Our target was a protein from Betaproteobacteria containing a HIT, or histidine triad, domain.

Target sequence: MLDRRITVPQGYAERGCVLVSYRLPLLKHCFVLCSDAEGLDAAGQIELMSFFLLEAQRLALASVGDPQAFMLIHSGESVRKRASWHLHVFVVQRRWQKAWVYSVLGIKNLVLAGYTAVRGRTRKPAVDSPSTSTG

We began with this 66-residue minibinder: DQERARRLARRIAELYFRIRERHPGDMPHSKLFLSTRGSGIGVRFEIDSPAVRAEFRRRLRRIRAQ

Co-folded model of the target and the binder:
């Protein structure tokens, strides 16, 4: 189970945003920047992304002293009607940490696929699943 | 330097969201990955439609050439 903390830093409340902080194995500084905004057009998404880019720099600076040590991931599925708008931010200093993030996303998708297959026979809950991405 | 990288990242995100708006339904599993390195931006993307992917790649090249 991931240990997570939810905060509302300065500027987040007026934008309907929260910051989720958590850790992964081998990666201490992981974040999800979430917005409660719905039905955003492209201009609205661009403005929200602009704010989150500043936040990614601030989080990287605060975490490891380097405002450029970050990686952002935005999934189109999170913007299609079914989920709140959110952005994953990982503070990464080394190339292997980026590879690890991609691996974690891949493991999540495999677990989700396995959960779906097993659910038809044994019905075990699985609430935390990394997703796979290809790039 | 870091402000330049941030502005470049914003321009790339602008392109991504506008292309997705113009092609609804053609990008059901799209993803955008951005990372910074020095004054530059590392970009990865997943776009299902080959035609839309080519359009994005072409326009991205123009942005990066500036």
């Amino acid at each position: 189970m991931l240990d997570r903390r939810i905060t509302v830093p300065q500027g987040y409340a007026e934008r309907g945003c929260v910051l989720v902080s958590y850790r992964l194995p081998l990666l201490k500084h992981c974040f999800v920047l979430c917005s409660d905004a719905e039905g955003l057009d492209a201009a609205g998404q661009i403005e929200l992304m602009s704010f989150f880019l500043l936040e990614a720099q601030r989080l990287a600076l605060a975490s490891v002293g380097d405002p450029q040590a970050f990686m952002l991931i935005h999934s189109g599925e999170s913007v299609r009607k079914r989920a709140s708008w959110h952005l994953h931010v990982f503070v990464v200093q080394r190339r292997w940490q980026k590879a690890w993030v991609y691996s974690v996303l891949g493991i999540k998708n495999l677990v989700l696929a396995g959960y779906t297959a097993v659910r038809g026979r044994t019905r075990k809950p699985a609430v935390d699943s990394p997703s796979t991405s290809t790039g | 330097d870091q402000e330049r990288a941030r502005r470049l990242a914003r321009r790339i995100a602008e392109l991504y969201f506008r292309i997705r708006e113009r092609h609804p339904g053609d990008m059901p599993h799209s993803k955008l990955f951005l990372s910074t390195r020095g004054s530059g931006i590392g970009v990865r993307f997943e776009i299902d439609s080959p035609a839309v992917r080519a359009e994005f790649r072409r326009r991205l090249r123009r942005i990066r050439a500036q």

The site offered two kinds of surface. One was a target helix bearing I46, M49, L53 and L54, against which the binder laid its first helix. The other was a target strand running from F70 to S75, which paired with the binder's first strand through backbone hydrogen bonds.

Every structure and outcome here was computed, and none was tested in the laboratory. Each candidate was made by editing the binder that was the best design so far.

## Candidate 1

P28A/K31Y made the modelled interaction weaker than in the starting design. Binder loop position 28 only grazed the target, as either proline or alanine. On the first strand, lysine had rested against target S75, whereas the tyrosine lay against target I73. The binder shifted, perhaps to accommodate the ring, although losing the rigid proline could also have mattered.

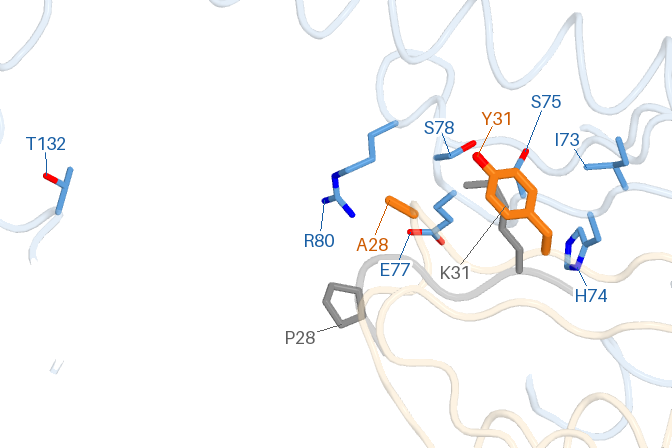
P28A/K31Y near target I73, S75, E77 and R80, with old side chains gray, new ones orange and target residues blue. Dashes in these pictures mark polar contacts in a single prediction; the text counts only contacts that most of the models share.

## Candidate 2

S30A/L32V, both on the first strand, was expected to hurt. Binder position 30 lost its backbone hydrogen bond to target G76, while the valine kept the backbone bond to target H74 and added one to I73. Notice that side-chain edits altered backbone pairing, presumably by changing how the strand sat. We kept the starting design.

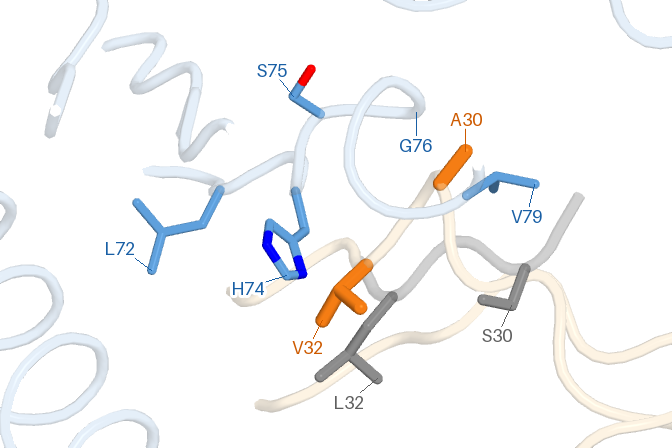
S30A/L32V beside target L72, H74, S75 and G76.

## Candidate 3

S30A/K31Y/V43T was predicted to destabilize the complex. The binder moved, its position 30 again let go of target G76, and the tyrosine again settled on target I73. Binder position 43, on the second strand, had no lasting target contact, so any effect of the more polar threonine was probably indirect.

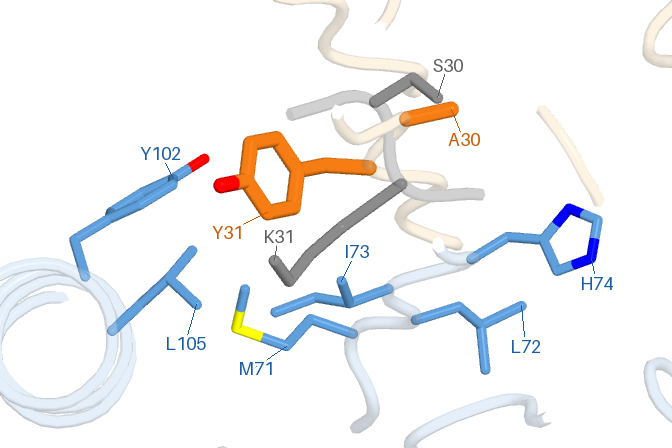
S30A/K31Y near target I73, H74 and L105, with the old binder laid onto the new pose.

## Candidate 4

R20Q/E21V/S39Y was less likely to bind, by the model. On the binder's first helix, R20 had hydrogen-bonded to target Q45, and E21 to the backbone of target A42. Both bonds disappeared: glutamine has less reach than arginine, and valine has no polar side-chain group. The new loop tyrosine leaned on target Q68, apparently without making up the difference.

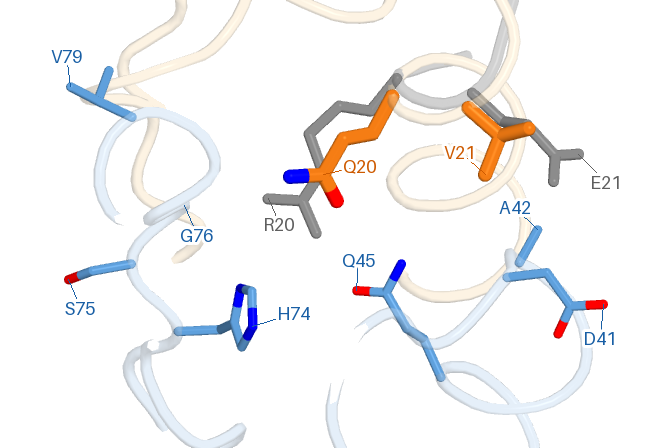
R20Q/E21V with target A42, Q45 and G76.

## Candidate 5

E14A/T36R made the modelled interaction stronger and became the best design so far. The alanine kept the first helix's contact with target I46. On the strand, the arginine still lay against target Q68, but gave up threonine's bond to that residue's backbone and its contact with target F70.

These contacts did not explain the gain. Possibly a helix-favoring alanine suited the nonpolar isoleucine better than a charged glutamate, but neither edit was tried alone.

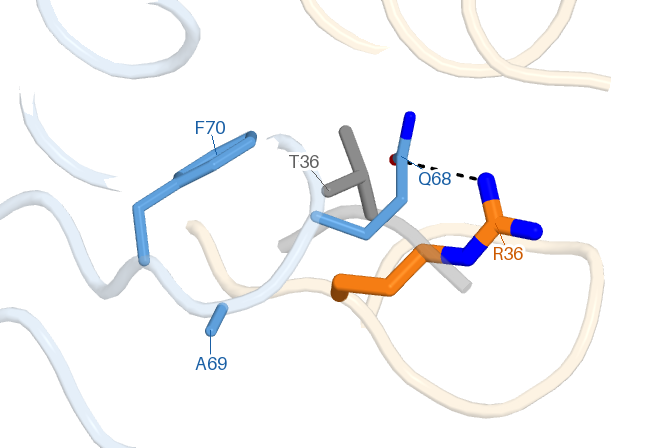
T36R beside target Q68, A69 and F70.

## Candidate 6

Added to that design, S30A/K31Y/S35E was expected to give a much weaker binder. Locally, things looked attractive. The alanine retained the backbone bond to target G76, the tyrosine touched target S75, L105 and N109, and the glutamate turned a hydrogen bond with target K98 into a salt bridge. But serine's contact with target M71 was gone, and as the binder shifted, its Q2 and R6 lost contacts with target Q57. Those losses may have outweighed the new charge pair.

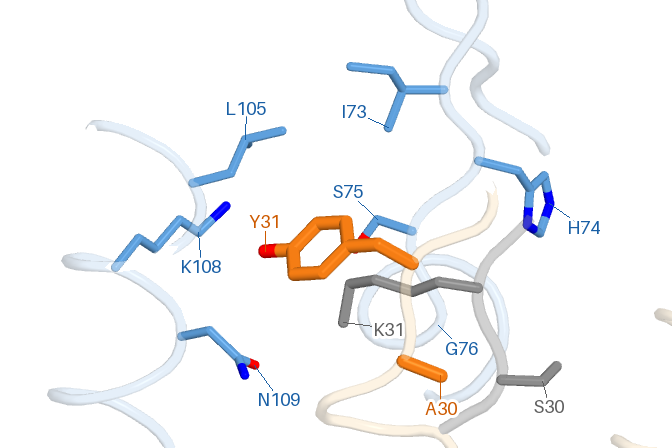
S30A/K31Y with target S75, G76, L105 and N109.

## Candidate 7

S30A/V43T was predicted to destabilize the complex severely. Binder position 30 lost its backbone bond to target G76, and the first helix slid, losing contacts with target Q57 and P67. The threonine found no steady partner on the target. Suspicion therefore fell on S30A, although V43T could have disturbed the binder's own fold.

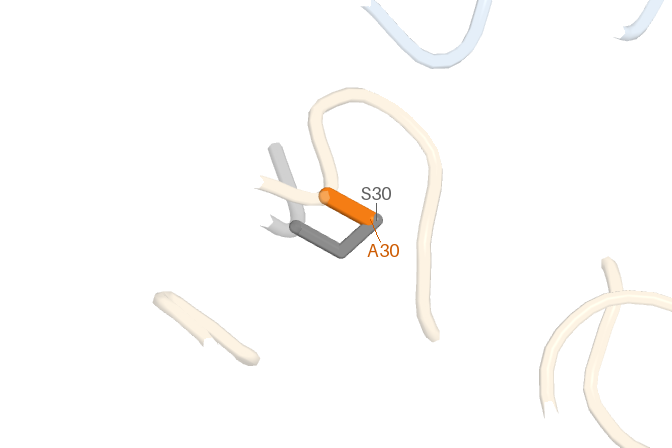
S30A, with the old binder laid onto the new pose and no target residue near enough to draw.

## Candidate 8

With K31Y/L32V/S35E, all on the first strand, the modelled interaction became far weaker. The tyrosine hydrogen-bonded to target N109, and the glutamate formed a salt bridge with target K98. Binder position 32, however, lost its backbone bond to target H74. My reading was that new side-chain bonds could not replace good strand pairing.

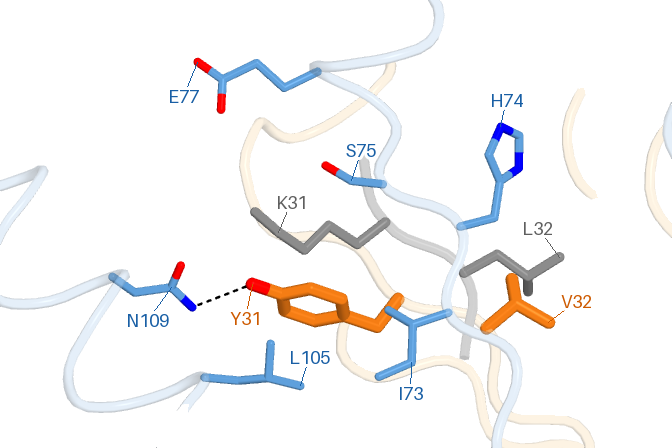
K31Y/L32V near target I73, H74, L105 and N109.

## Candidate 9

A5L/F33L/R44A was predicted to stabilize the complex, and all three edits were carried forward. At binder position 33, leucine kept phenylalanine's contacts with target I73 and Y102 while exchanging L105 for M71. The alanine on the second strand largely withdrew from target Y102, and binder L5, in the first helix, only brushed target L53 and Q57.

The binder also resettled, bringing its A13 against target I46, its Y16 against target H74 and its L32 against target M49. Less bulk around target Y102 may have allowed this fit, though no single edit could take the credit.

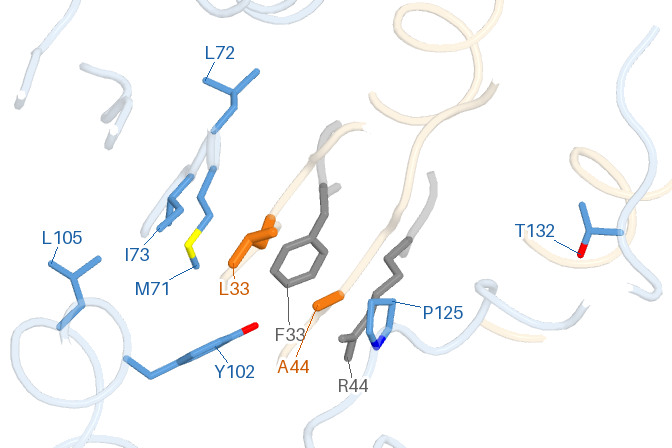
F33L/R44A with target M71, I73, Y102 and L105.

## Candidate 10

L33F/F45H/R53M was expected to hurt badly. The restored phenylalanine returned to target L105 and left M71, and in the shifted pose binder R36 lost a hydrogen bond to target Q57. That fitted a preference for leucine here. Still, the other edits, on the second strand and second helix, could have unsettled the fold without any steady target contact.

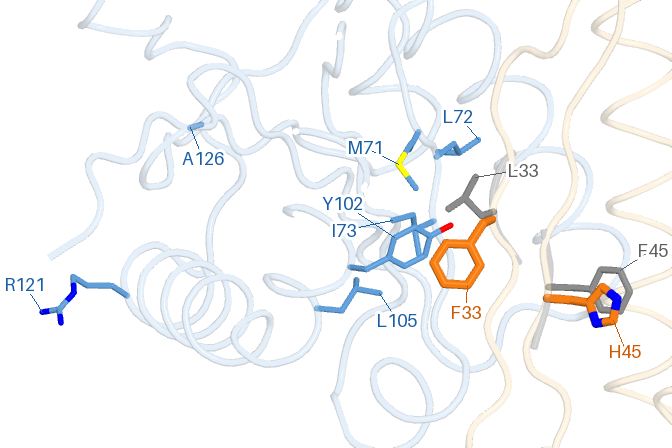
L33F/F45H with target M71, I73, Y102 and L105.

## Candidate 11

A13V/E21D/L32V was far less likely to bind, by the model. Beforehand, binder A13 and L32 had both touched target M49, from helix and strand respectively, while binder E21 skimmed target A42. Afterward, the binder could not be placed reliably, so we had no new contacts to explain the result.

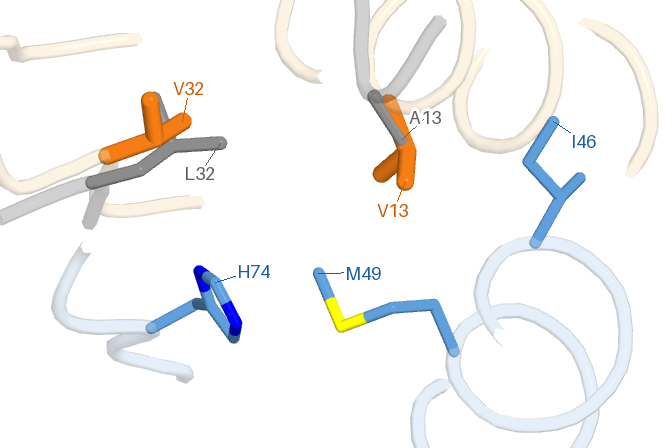
A13V/L32V with target I46, M49 and H74.

## Candidate 12

H29W/L32R/A65I weakened the modelled interaction sharply. The binder took a different pose, in which its loop position 29 left target E77 and its position 32 lost both target M49 and the backbone bond to H74. Binder position 65, in the second helix, stayed out of contact. A charged arginine in a nonpolar spot was a plausible cause, as was the bulky tryptophan.

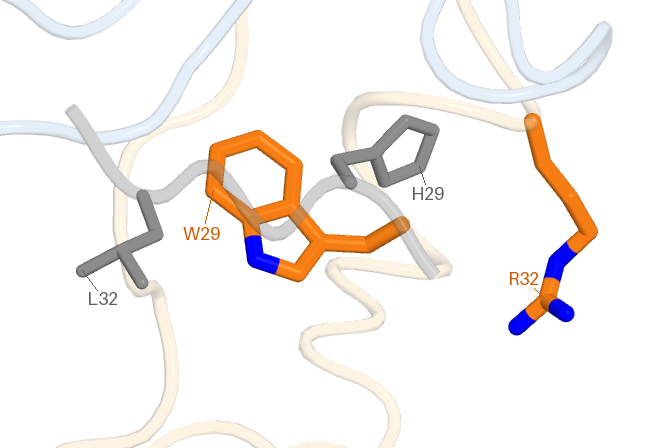
H29W/L32R, with the old binder laid onto the new pose and no target residue close enough to show.

## Candidate 13

A13I/R53H/R57H was expected to be a much weaker binder. The isoleucine touched target I46 and M49, just as alanine had, and both histidines sat off the interface in the second helix. Binder Y16 gained a hydrogen bond to target H74, but binder A9 and R18 lost their contacts with target L53 and I46, respectively. The larger side chain may have propped the helices apart.

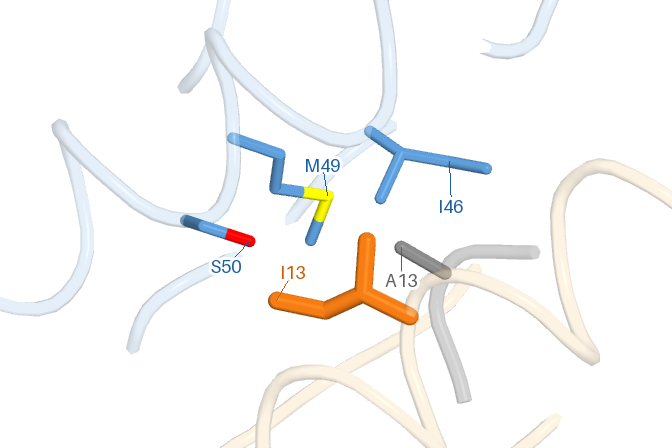
A13I facing target I46, M49 and S50.

## Candidate 14

Y16W/R36E was predicted to destabilize the complex. On the first helix, tryptophan hydrogen-bonded to target H74, where tyrosine had simply rested. On the strand, glutamate kept arginine's contacts with target Q57, Q68 and F70 despite the reversed charge. The binder shifted, with gains and losses elsewhere, and the contacts offered no clear explanation.

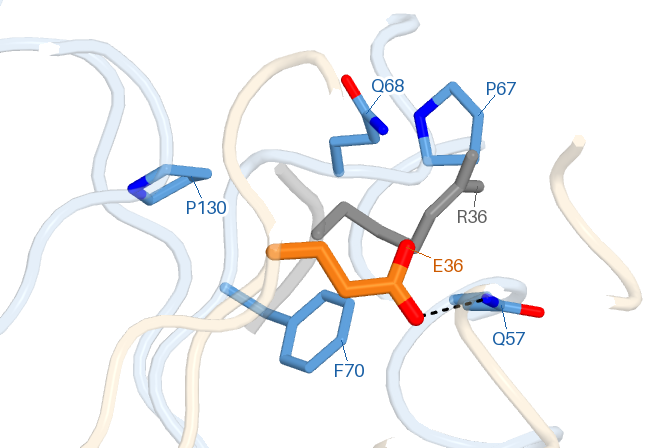
R36E among target Q57, P67, Q68 and F70.

## Candidate 15

E3A/P28A/R53Q was expected to help, and it became the best design so far. Binder helix positions 3 and 53 had no steady target contact before or after. In the loop, alanine gave up proline's backbone bond to target E77, and binder R20 came to rest on target H74 as the pose adjusted.

A more flexible loop might have permitted this, but recall that P28A also appeared in the first candidate, which was predicted to be weaker. Either its surroundings mattered or the other edits supplied the gain.

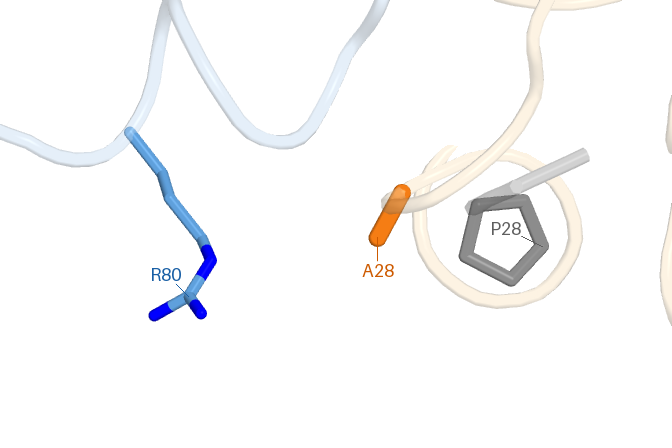
P28A near target R80.

## Candidate 16

With L8R/A28E/I63V, the modelled interaction grew much weaker. The loop glutamate only grazed target G76, E77 and R80, forming no salt bridge. Binder helix positions 8 and 63 made no lasting target contact, yet the pose moved, breaking hydrogen bonds from binder Q2 to target Q57 and from binder R6 to target S50. Replacing leucine and isoleucine may have disturbed the binder's internal packing.

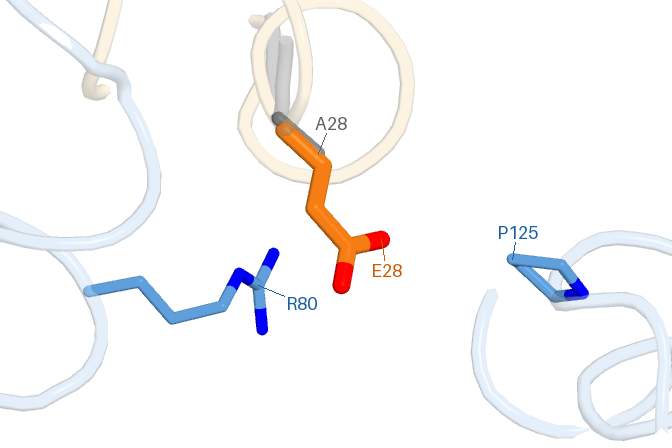
A28E with target R80 and P125, the old binder laid onto the new pose.

## Candidate 17

A13L/E46N was much less likely to bind, by the model. The leucine still met target I46 and M49, but binder R6 lost its hydrogen bond to target S50, and binder A9 its contact there, again suggesting crowding between the helices. On the second strand, binder E46 had bonded to the backbone of target N109 and lain against N109 and L110; the shorter, neutral asparagine hardly reached that loop. Either edit could have been costly.

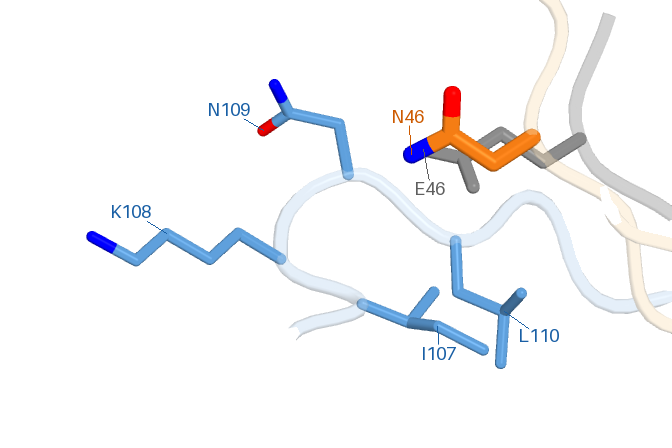
E46N beside target I107, K108, N109 and L110.

## Candidate 18

R6I/R18K/E21H, all on the first helix, was predicted to destabilize the complex greatly. The isoleucine removed a positive charge close to target R15 and sat against target S50, L53 and L54. It also sacrificed arginine's hydrogen bond to target S50 and contact with F51. Farther along, the lysine lost target I46 and the histidine made no steady contact. Any relief from repulsion was apparently too small to offset these losses.

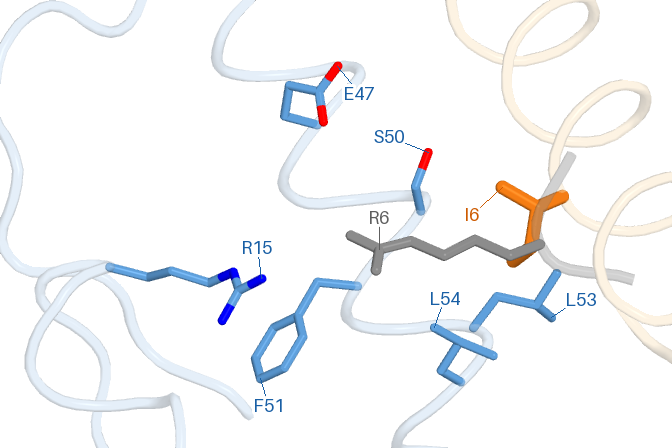
R6I with target R15, S50, F51, L53 and L54.

## What the target wanted

The best design overall was candidate 15, which carried E3A/A5L/E14A/P28A/F33L/T36R/R44A/R53Q. It was expected to be a far stronger binder than the starting design, and its interface was predicted with confidence.

Final sequence: DQARLRRLARRIAALYFRIRERHPGDMAHSKLLLSRRGSGIGVAFEIDSPAVQAEFRRRLRRIRAQ

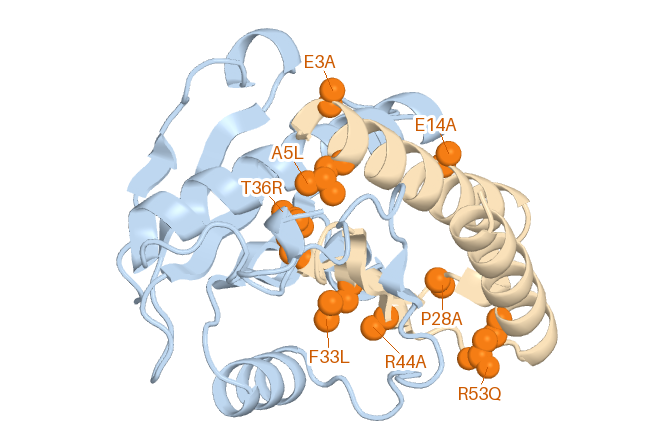
The whole final complex, with the target pale blue, the binder pale orange and side chains that differ from the start as orange spheres.

So what did the predictions favor? Since the edits came in groups, these lessons were inferences. First came a helix fitted closely to target I46, M49 and L53, with small alanines at binder positions 9, 13 and 14, and aromatic binder F17 reaching target M49, H74 and W85. Long polar side chains lined this patch: binder Q2 bonded to target Q57, binder R6 bonded to target S50, and binder R10 paired with target E47.

Second, the predictions favored intact backbone pairing of binder S30, L32 and L34 with target G76, H74 and L72. Around it, the best design kept lysine at binder position 31, used leucine at 33 and alanine at 44, and had binder R36 reaching target Q57 and binder E46 holding the target loop at N109.

Finally, the predictions went against every candidate that enlarged binder A13, replaced binder E21, S30 or L32, or put tyrosine at binder position 31. Even a new salt bridge to target K98 did not rescue such designs. What they favored was a binder that kept its helix close and its strand paired at the same time.